# Substitutions in a minibinder against an EthD family reductase

The binder covered a stretch of β-sheet and its neighboring loops on an EthD family reductase from Alphaproteobacteria. This surface combined aromatic and aliphatic side chains with scattered charged and polar groups, and it extended along the target's C-terminal tail.

Target sequence: MTEQTGPTIVYVSYQGTPETHFDREYYVTQHIPLLTRSWQPHGLESAAAFFRAVDEPGTIAICELRFRDADALTAAMAAPETQAVMADVAQFTAIKPMRVRAAAM

The starting design was an 88-residue minibinder built from helices and strands.

Starting sequence: MFEELAKEFKEEIIEILRRYNKDFKEEDFRLLILEKPSGSKMILLLKKKDKEIPMEFEFSPKEIEDPEPVREKLRAFLEKLRSFLESQ

Structure prediction before any mutation:
């Protein structure tokens, strides 16, 4: 038996190197607000950006998204606004984002 | 196997973090898994002060089959975490 009614948390990661272009300021001040206003009507509860603390290849950024439930996440991904959110990625990076999951526990 | 090792690793991470800030709790960090055909990557997020990714480590599909090489990597990453925190 797992959680039946808890929030659904999704992580979106950006994999690259210290030389890979990723405009952190745009991400925080433009992209996160865009996805927030686009997905709040569909049950987004919070969005948080994490950035790599050292100059090493690998994960350079992750966004933690909290949705009310799995149906909210599904509705958000299917919403017309989502096309604009995805198109906005080109404004701050050429990296194709990848979904990740939390380790158990 | 990964879940069991991740739980043990989380407890050790909390102990290290609390040496540098006694108010750290389990909710102040997250271990994430990114799985690829070439192997797996475990990514540490710190959520309390600055939202940052101090470290990650990778292991091959072969390493996943044997917990001792993975445990040795985890121990090395704990030492790297200590060094990171000391440099802050």
């Amino acid at each position: 038996m797992t959680e039946q009614t808890g929030p659904t948390i999704v992580y979106v990661s950006y994999q690259g190197t210290p030389e890979t272009h990723f405009d952190r300021e745009y991400y925080v001040t433009q992209h996160i607000p865009l996805l927030t206003r686009s997905w709040q009507p569909h049950g987004l509860e919070s969005a948080a950006a994490f950035f790599r603390a050292v100059d090493e290849p690998g994960t350079i950024a992750i966004c933690e998204l909290r949705f009310r439930d799995a149906d909210a996440l599904t509705a958000a991904m299917a919403a017309p606004e989502t096309q604009a959110v995805m198109a906005d990625v080109a404004q701050f990076t050429a990296i194709k984002p990848m979904r990740v999951r939390a380790a158990a526990m | 196997m990964f879940e069991e090792l991740a739980k043990e690793f989380k407890e050790e991470i909390i102990e290290i973090l609390r040496r540098y800030n006694k108010d750290f709790k389990e909710e102040d960090f997250r271990l994430l898994i990114l799985e690829k055909p070439s192997g797996s990557k475990m990514i540490l997020l710190l959520k309390k002060k600055d939202k940052e990714i101090p470290m990650e480590f990778e292991f091959s599909p072969k390493e996943i089959e044997d917990p001792e090489p993975v445990r040795e990597k985890l121990r090395a990453f704990l030492e790297k975490l200590r060094s990171f925190l000391e440099s802050q």

All structures here were computer models, and every effect on binding was predicted from them rather than measured. Each trial altered the parent, meaning the best design up to that point, and was compared with it.

## Trial 1: p.Leu32Tyr and p.Glu35Tyr

Both substitutions fell in the binder's first strand, where Leu32 rested on target Tyr11 and Ala102 and Glu35 had no lasting target contact. The variant was predicted to bind much more weakly. It could not be placed reliably on the target, so its contacts were unknown. Tyrosine may have been too bulky for the leucine's site, but the substitutions were not separated.

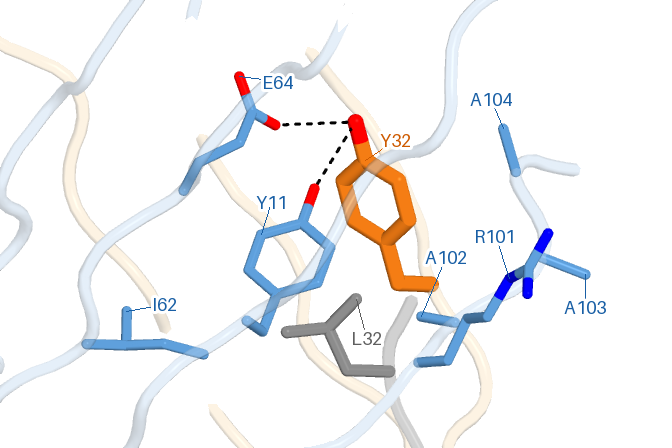
Binder p.Leu32Tyr, with the old side chain in gray, the new one in orange, and target residues including Tyr11, Ile62 and Ala102 in blue. In every panel, a dashed line is a polar contact in that particular model; a bond that most other predictions lack is treated as absent in the text.

## Trial 2: p.Lys7Phe

Lys7, in the binder's first helix, made no consistent contact with the target. With phenylalanine there, predicted affinity was essentially unchanged, and the parent was kept. The ring lay against target Met105, but a contact at the very end of the chain was perhaps too exposed to add much.

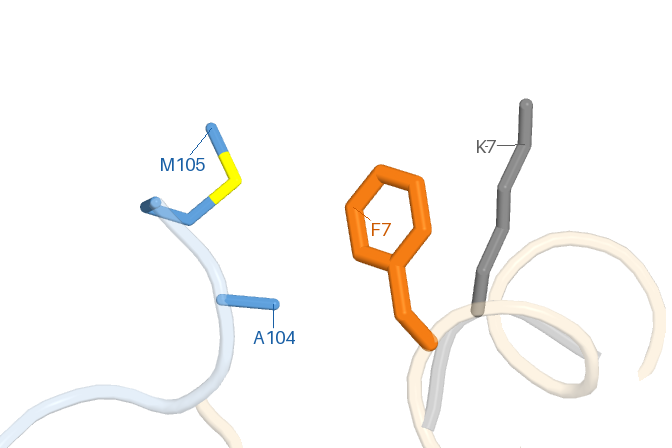
Binder p.Lys7Phe beside target Ala104 and Met105.

## Trial 3: p.Leu32Asn

This trial changed only binder Leu32, the first-strand neighbor of target Tyr11 and Ala102. Predicted affinity was far lower, and no dependable bound arrangement emerged. Asparagine is close to leucine in size but polar, and burying its amide is costly without hydrogen-bond partners. Together with the tyrosine variant, this suggested that the site suited an aliphatic side chain.

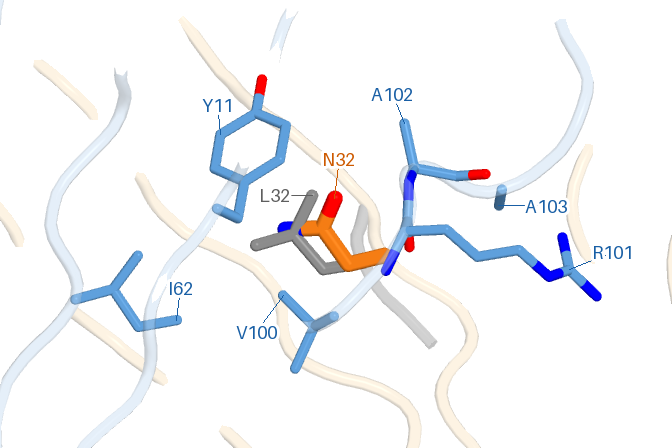
Binder p.Leu32Asn, superimposed on the parent's pose, near target Tyr11, Ile62 and Ala102.

## Trial 4: p.Lys7Ala and p.Glu56Gln

Binder Lys7 had no steady partner. Binder Glu56, in the fourth strand, lay against target Arg52, Gly58 and Thr59, forming a salt bridge with the arginine and hydrogen bonds with the threonine. The double variant was predicted to bind far more weakly, and its position on the target was uncertain. Losing the negative charge beside Arg52 was a plausible cause, although neither substitution was tested alone.

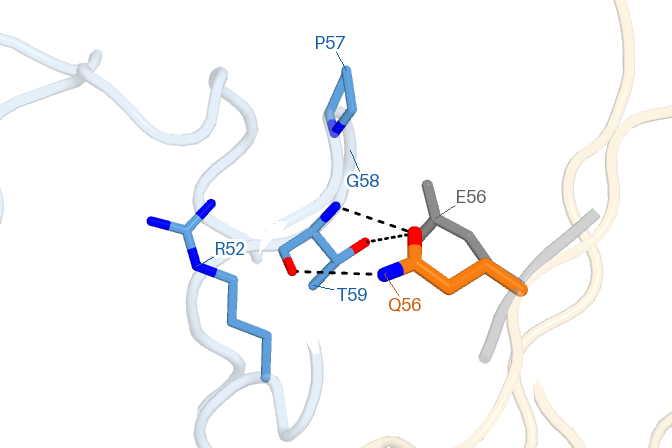
Binder p.Glu56Gln with target Arg52, Gly58 and Thr59.

## Trial 5: p.Leu45Trp

Leu45 projected from the binder's second strand onto a hydrophobic patch formed by target Tyr11, Phe50 and Ile62. Tryptophan gave a much lower predicted affinity. The modelled complex was too uncertain to assign new contacts, but the large indole ring probably did not fit the space that leucine had filled.

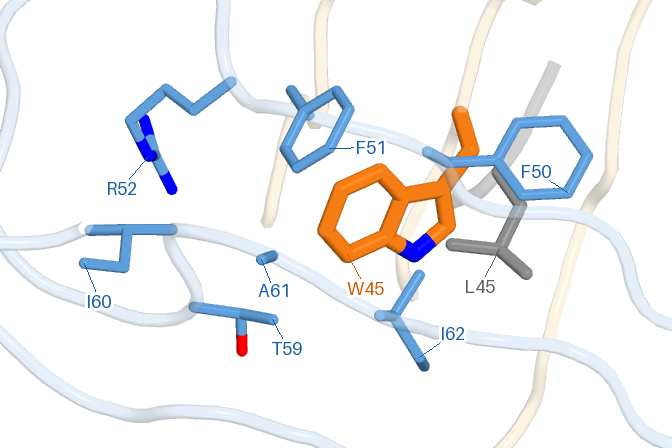
Binder p.Leu45Trp near target Phe50, Thr59 and Ile62.

## Trial 6: p.Leu45Pro and p.Leu46Pro

Prolines replaced adjacent residues in the binder's second strand: Leu45, which sat on the hydrophobic patch, and Leu46, which only grazed target Phe50. This design was predicted to bind much more weakly and had no well-defined placement. Proline lacks a backbone amide hydrogen and restricts backbone angles, so consecutive prolines likely distorted the strand as well as removing the leucine packing.

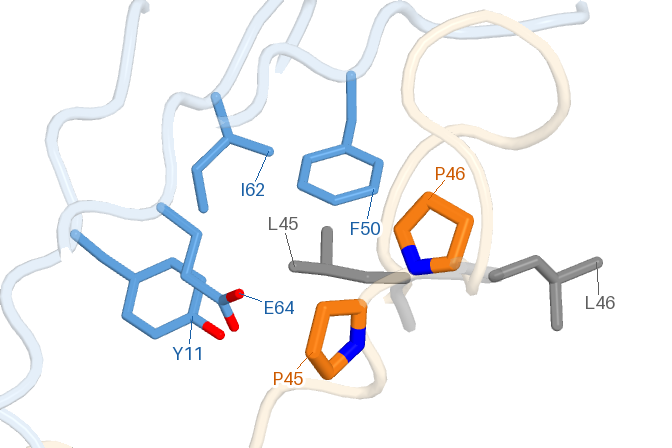
Binder p.Leu45Pro and p.Leu46Pro with target Tyr11, Phe50, Ile62 and Glu64.

## Trial 7: p.Pro54Trp

Pro54, in the loop after the binder's third strand, lightly brushed target Arg52, Ala53 and Val54. Predicted affinity was lower with tryptophan, even though the new residue packed against target Phe50, Phe51, Arg52 and Thr59. The proline may have held the loop in a shape that mattered more than the added contact.

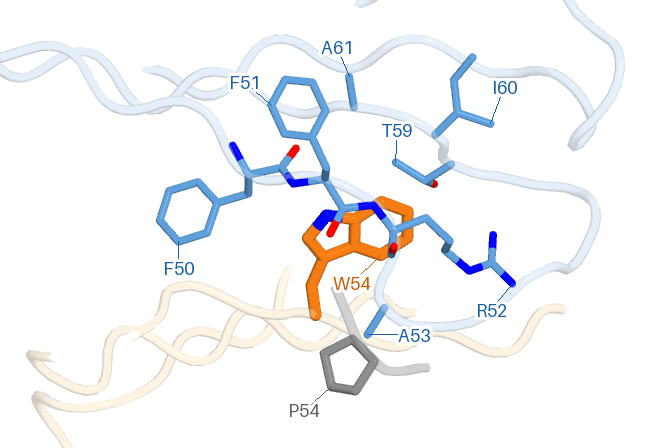
Binder p.Pro54Trp among target Phe50, Phe51, Arg52 and Thr59.

## Trial 8: p.Glu3Lys and p.Leu31Asp

Glu3, in the binder's first helix, had no persistent target contact, while Leu31, in its first strand, shared a backbone hydrogen bond with target Ala103. The pair of substitutions left predicted affinity far lower, with no trustworthy pose. Aspartate is a poor strand former and may have disturbed the backbone pairing, but the charge reversal at position 3 could also have contributed.

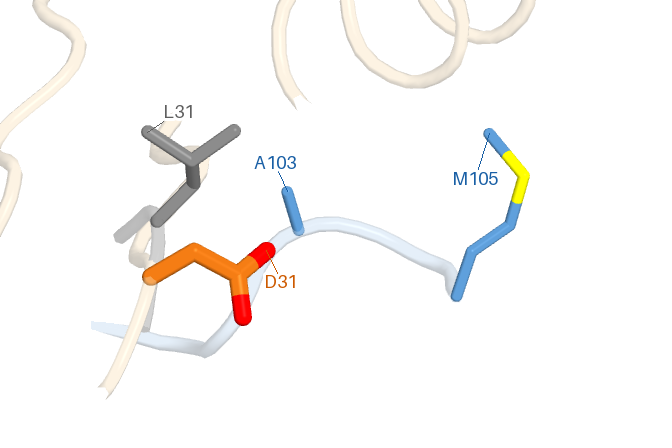
Binder p.Leu31Asp, overlaid on the parent's pose, beside target Ala103 and Met105.

## Trial 9: p.Lys80Arg

Lys80, in the binder's third helix, formed a salt bridge with the target's Glu56. The arginine variant was predicted to bind about as tightly as the parent and was not carried forward. Arg80 made the same salt bridge, suggesting that either positive side chain could serve.

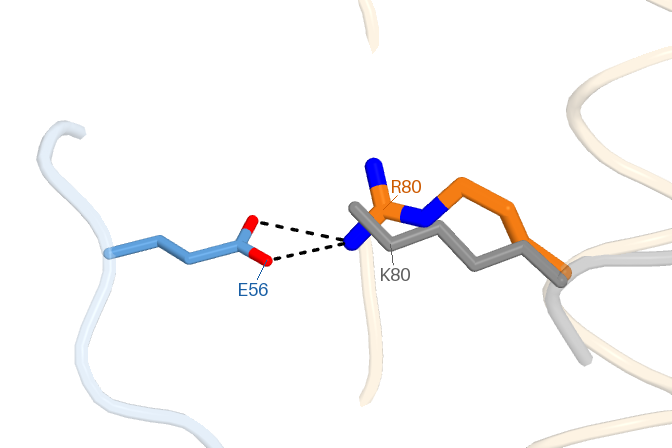
Binder p.Lys80Arg with target Glu56.

## Trial 10: p.Lys7Thr and p.Lys51Trp

Binder Lys7 lacked a regular contact, whereas Lys51, in the third strand, lay across target Ala48 and Phe50 and paired its backbone with target Phe51. Predicted affinity was much lower for this variant.

Thr7 found no steady partner, and Trp51 kept only the Phe50 contact. Elsewhere, binder Leu45 lost target Tyr11, and binder Lys47 lost both its packing against target Phe50 and its salt bridge with target Glu64. The bulky ring may have pried this region apart, though its effect was not isolated.

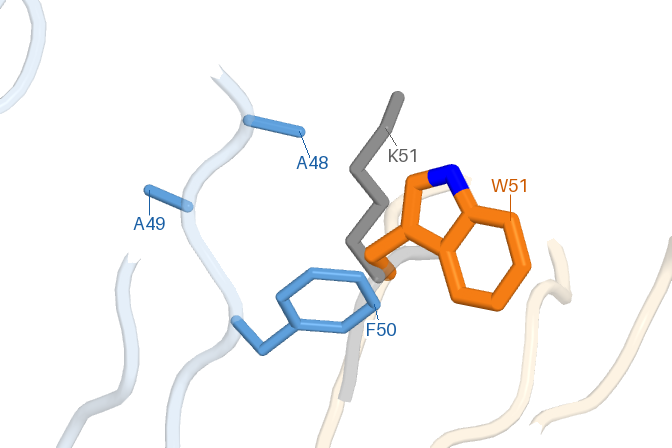
Binder p.Lys51Trp next to target Ala48, Ala49 and Phe50.

## Trial 11: p.Ile33Val and p.Pro54Ala

Ile33, in the binder's first strand, made a backbone hydrogen bond with target Arg101 and touched target Ala103. Binder Pro54 only skimmed target residues 52 to 54. The variant was predicted to bind more weakly.

Val33 contacted target Met105 instead, and Ala54 formed backbone hydrogen bonds with target Phe51 and Ala53. Binder Arg30 and Lys51 lost their hydrogen bonds to target Tyr11 and Phe51, respectively, and binder Ile43 left target Thr59. The pattern suggested a slip in strand alignment, which could not be assigned to either substitution alone.

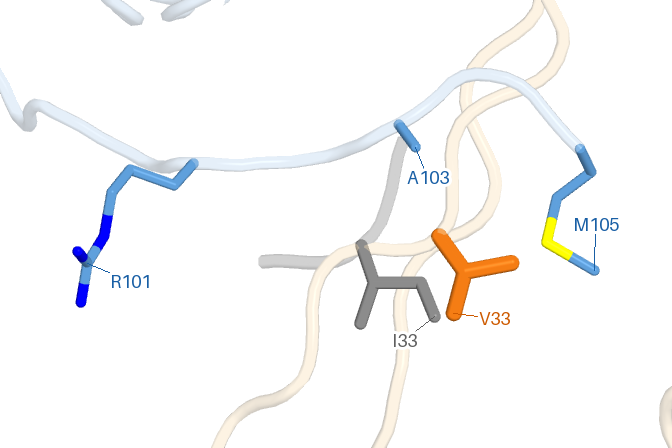
Binder p.Ile33Val with target Arg101, Ala103 and Met105.

## Trial 12: p.Ile33Ala

Binder Ile33, which paired with target Arg101 and leaned on target Ala103, was shortened to alanine. Predicted affinity stayed about level, and the parent remained. Ala33 preserved both contacts, implying that the backbone mattered more here than side-chain bulk. This also hinted that the loss of Pro54 had been the more disruptive change in trial 11.

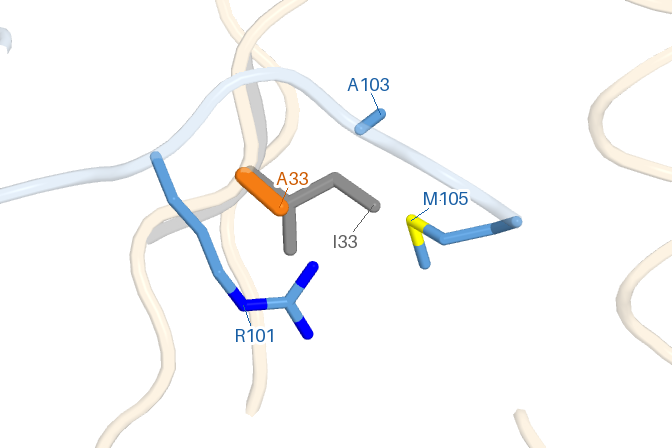
Binder p.Ile33Ala alongside target Arg101, Ala103 and Met105.

## Trial 13: p.Lys51Ala and p.Ile53Thr

In the binder's third strand, Lys51 touched target Ala48 and Phe50, and Ile53 nestled among target Phe50, Phe51, Arg52, Ala61 and Ile62. Both also hydrogen-bonded to the target's backbone. The new design was predicted to bind far more weakly.

Those backbone bonds survived, but packing at both positions shrank to Phe50 alone. The binder's first strand formed new backbone bonds along the target's tail, while binder Arg30 and Ile43 lost contacts with target Tyr11 and Thr59, respectively. Backbone pairing was apparently insufficient without nonpolar side-chain contact, although each substitution's share was unknown.

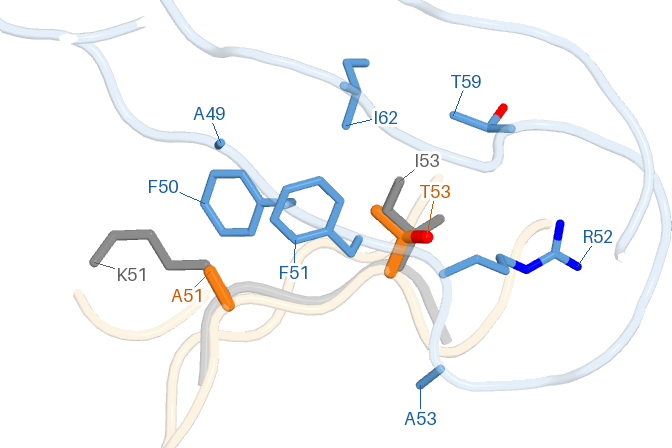
Binder p.Ile53Thr and p.Lys51Ala with target Phe50, Phe51, Arg52 and Ile62.

## Trial 14: p.Ala6Leu and p.Met42Val

Ala6, in the binder's first helix, made glancing contact with target Ala103 and Met105, and Met42, in its second strand, had no stable target contact. Predicted affinity was higher, and this variant became the parent.

Leu6 only brushed Ala103 and Val42 gained no partner, so the contacts did not explain the result. Leucine favors helices and valine favors strands, so either or both may have helped the binder's own fold.

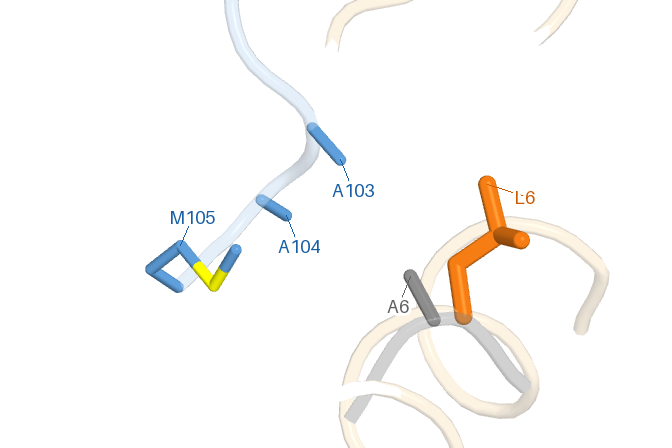
Binder p.Ala6Leu near target Ala103, Ala104 and Met105.

## Trial 15: p.Glu56Asp

In the new parent, binder Glu56 lay against target Arg52, Gly58 and Thr59 and hydrogen-bonded to the backbone and side chain of Thr59, but no longer showed the salt bridge. With aspartate, the design was predicted to bind more tightly, and the substitution was carried forward.

Asp56 kept the hydrogen bonds and formed a salt bridge with Arg52. Binder Lys10 gained a hydrogen bond to the backbone of target Ala104. Binder Ile53 gained packing against Thr59 but lost a hydrogen bond to Arg52, and binder Ile43 lost target Ile62. The shorter side chain probably positioned its carboxylate better while retaining the charge that glutamine had lacked.

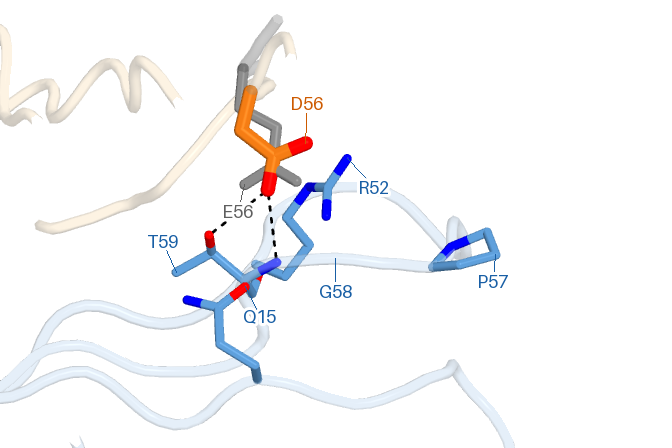
Binder p.Glu56Asp with target Gln15, Arg52, Gly58 and Thr59.

## Trial 16: p.Pro54Phe

Phenylalanine replaced the binder's loop residue Pro54, still only in marginal contact with target Arg52, Ala53 and Val54. Predicted affinity was lower than the parent's.

Phe54 packed broadly against target residues 50 to 52 and 59 to 62, its backbone bonded to target Phe51 and Ala53, and the binder shifted. Among other changes, binder Arg30 gained a salt bridge with target Glu64, while binder Glu3 lost one with target Arg101 and binder Leu31 lost its backbone bond with target Ala103. As the tryptophan and alanine variants also suggested, proline may have kept the neighboring strand aligned.

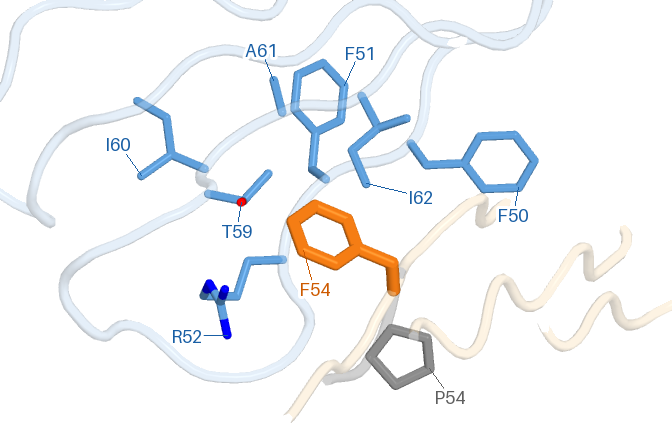
Binder p.Pro54Phe, with the parent superimposed on the new pose, near target Phe50, Phe51, Arg52 and Ile62.

## Trial 17: p.Phe84Trp

Phe84, in the binder's third helix, covered target Ala53 and Val54. The tryptophan variant was predicted to bind more weakly. Trp84 retained only Ala53, and distant contacts moved: binder Leu31 switched its backbone bond from target Ala103 to Met105, and binder Glu3 lost its salt bridge with target Arg101. The larger ring may have nudged the whole binder out of position.

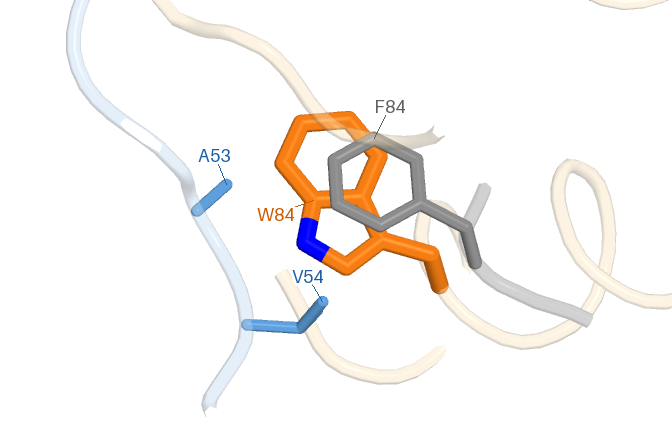
Binder p.Phe84Trp beside target Ala53 and Val54.

## Trial 18: p.Glu52Lys

This substitution reversed the charge of Glu52, which touched target Ala53 from the binder's third strand. There was no appreciable change in predicted affinity, so the parent was retained. Lys52 kept that contact, although binder Lys51 lost its backbone bond with target Phe51. Charge seemed to matter little at this position.

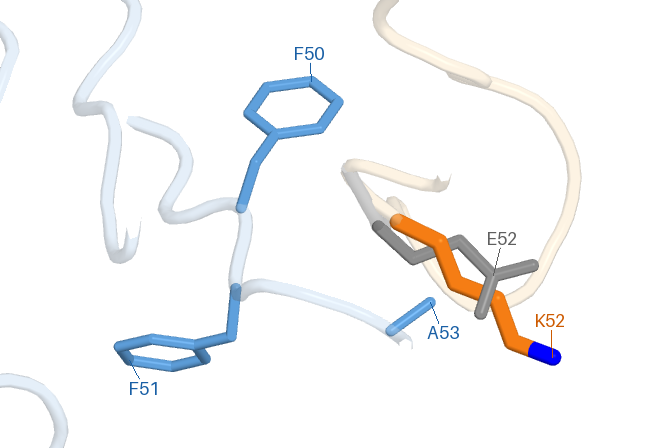
Binder p.Glu52Lys with target Phe50, Phe51 and Ala53.

## The final design

The best design overall came from trial 15 and carried p.Ala6Leu, p.Met42Val and p.Glu56Asp. It was predicted to bind much more tightly than the starting design, and its interface was modelled with confidence.

Final sequence: MFEELLKEFKEEIIEILRRYNKDFKEEDFRLLILEKPSGSKVILLLKKKDKEIPMDFEFSPKEIEDPEPVREKLRAFLEKLRSFLESQ

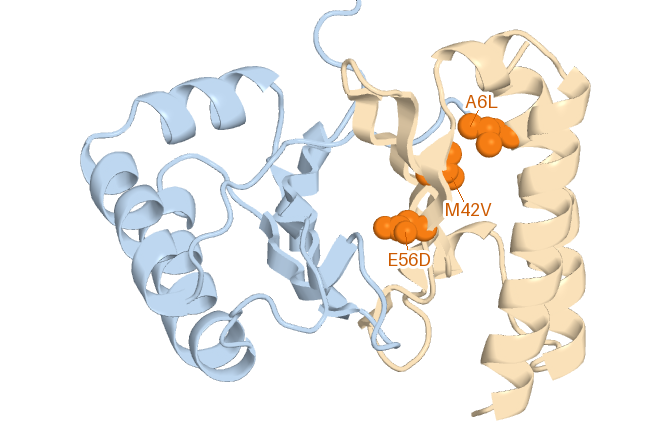
The whole final complex, with the target in pale blue, the binder in pale orange, and side chains that differ from the start as orange spheres.

## What the predictions favored

The predictions favored medium-sized aliphatic side chains at binder positions 32, 45 and 53, over the patch formed by target Tyr11, Phe50 and Ile62. Backbone pairing flanked this core, joining binder Leu31 and Ile33 to the target's tail, and binder Lys51 and Ile53 to target Phe51 and Ala53.

Around the core, the models preferred a short acidic side chain at binder position 56, facing target Arg52 and Thr59, along with proline at 54 and phenylalanine over tryptophan at 84. Leu6 and Val42 were favored as a pair. Either lysine or arginine at binder position 80 suited target Glu56, and phenylalanine at 7, alanine at 33 and lysine at 52 were tolerated.

The predictions argued against polar or oversized residues in the aliphatic core and against prolines in the second strand. Aspartate at binder position 31 and tryptophan or alanine at 51 were also suspect, though seen only alongside other substitutions. Large aromatic rings at position 54 were disfavored despite their extra contacts: the models rewarded keeping the strands aligned and the core closely fitted.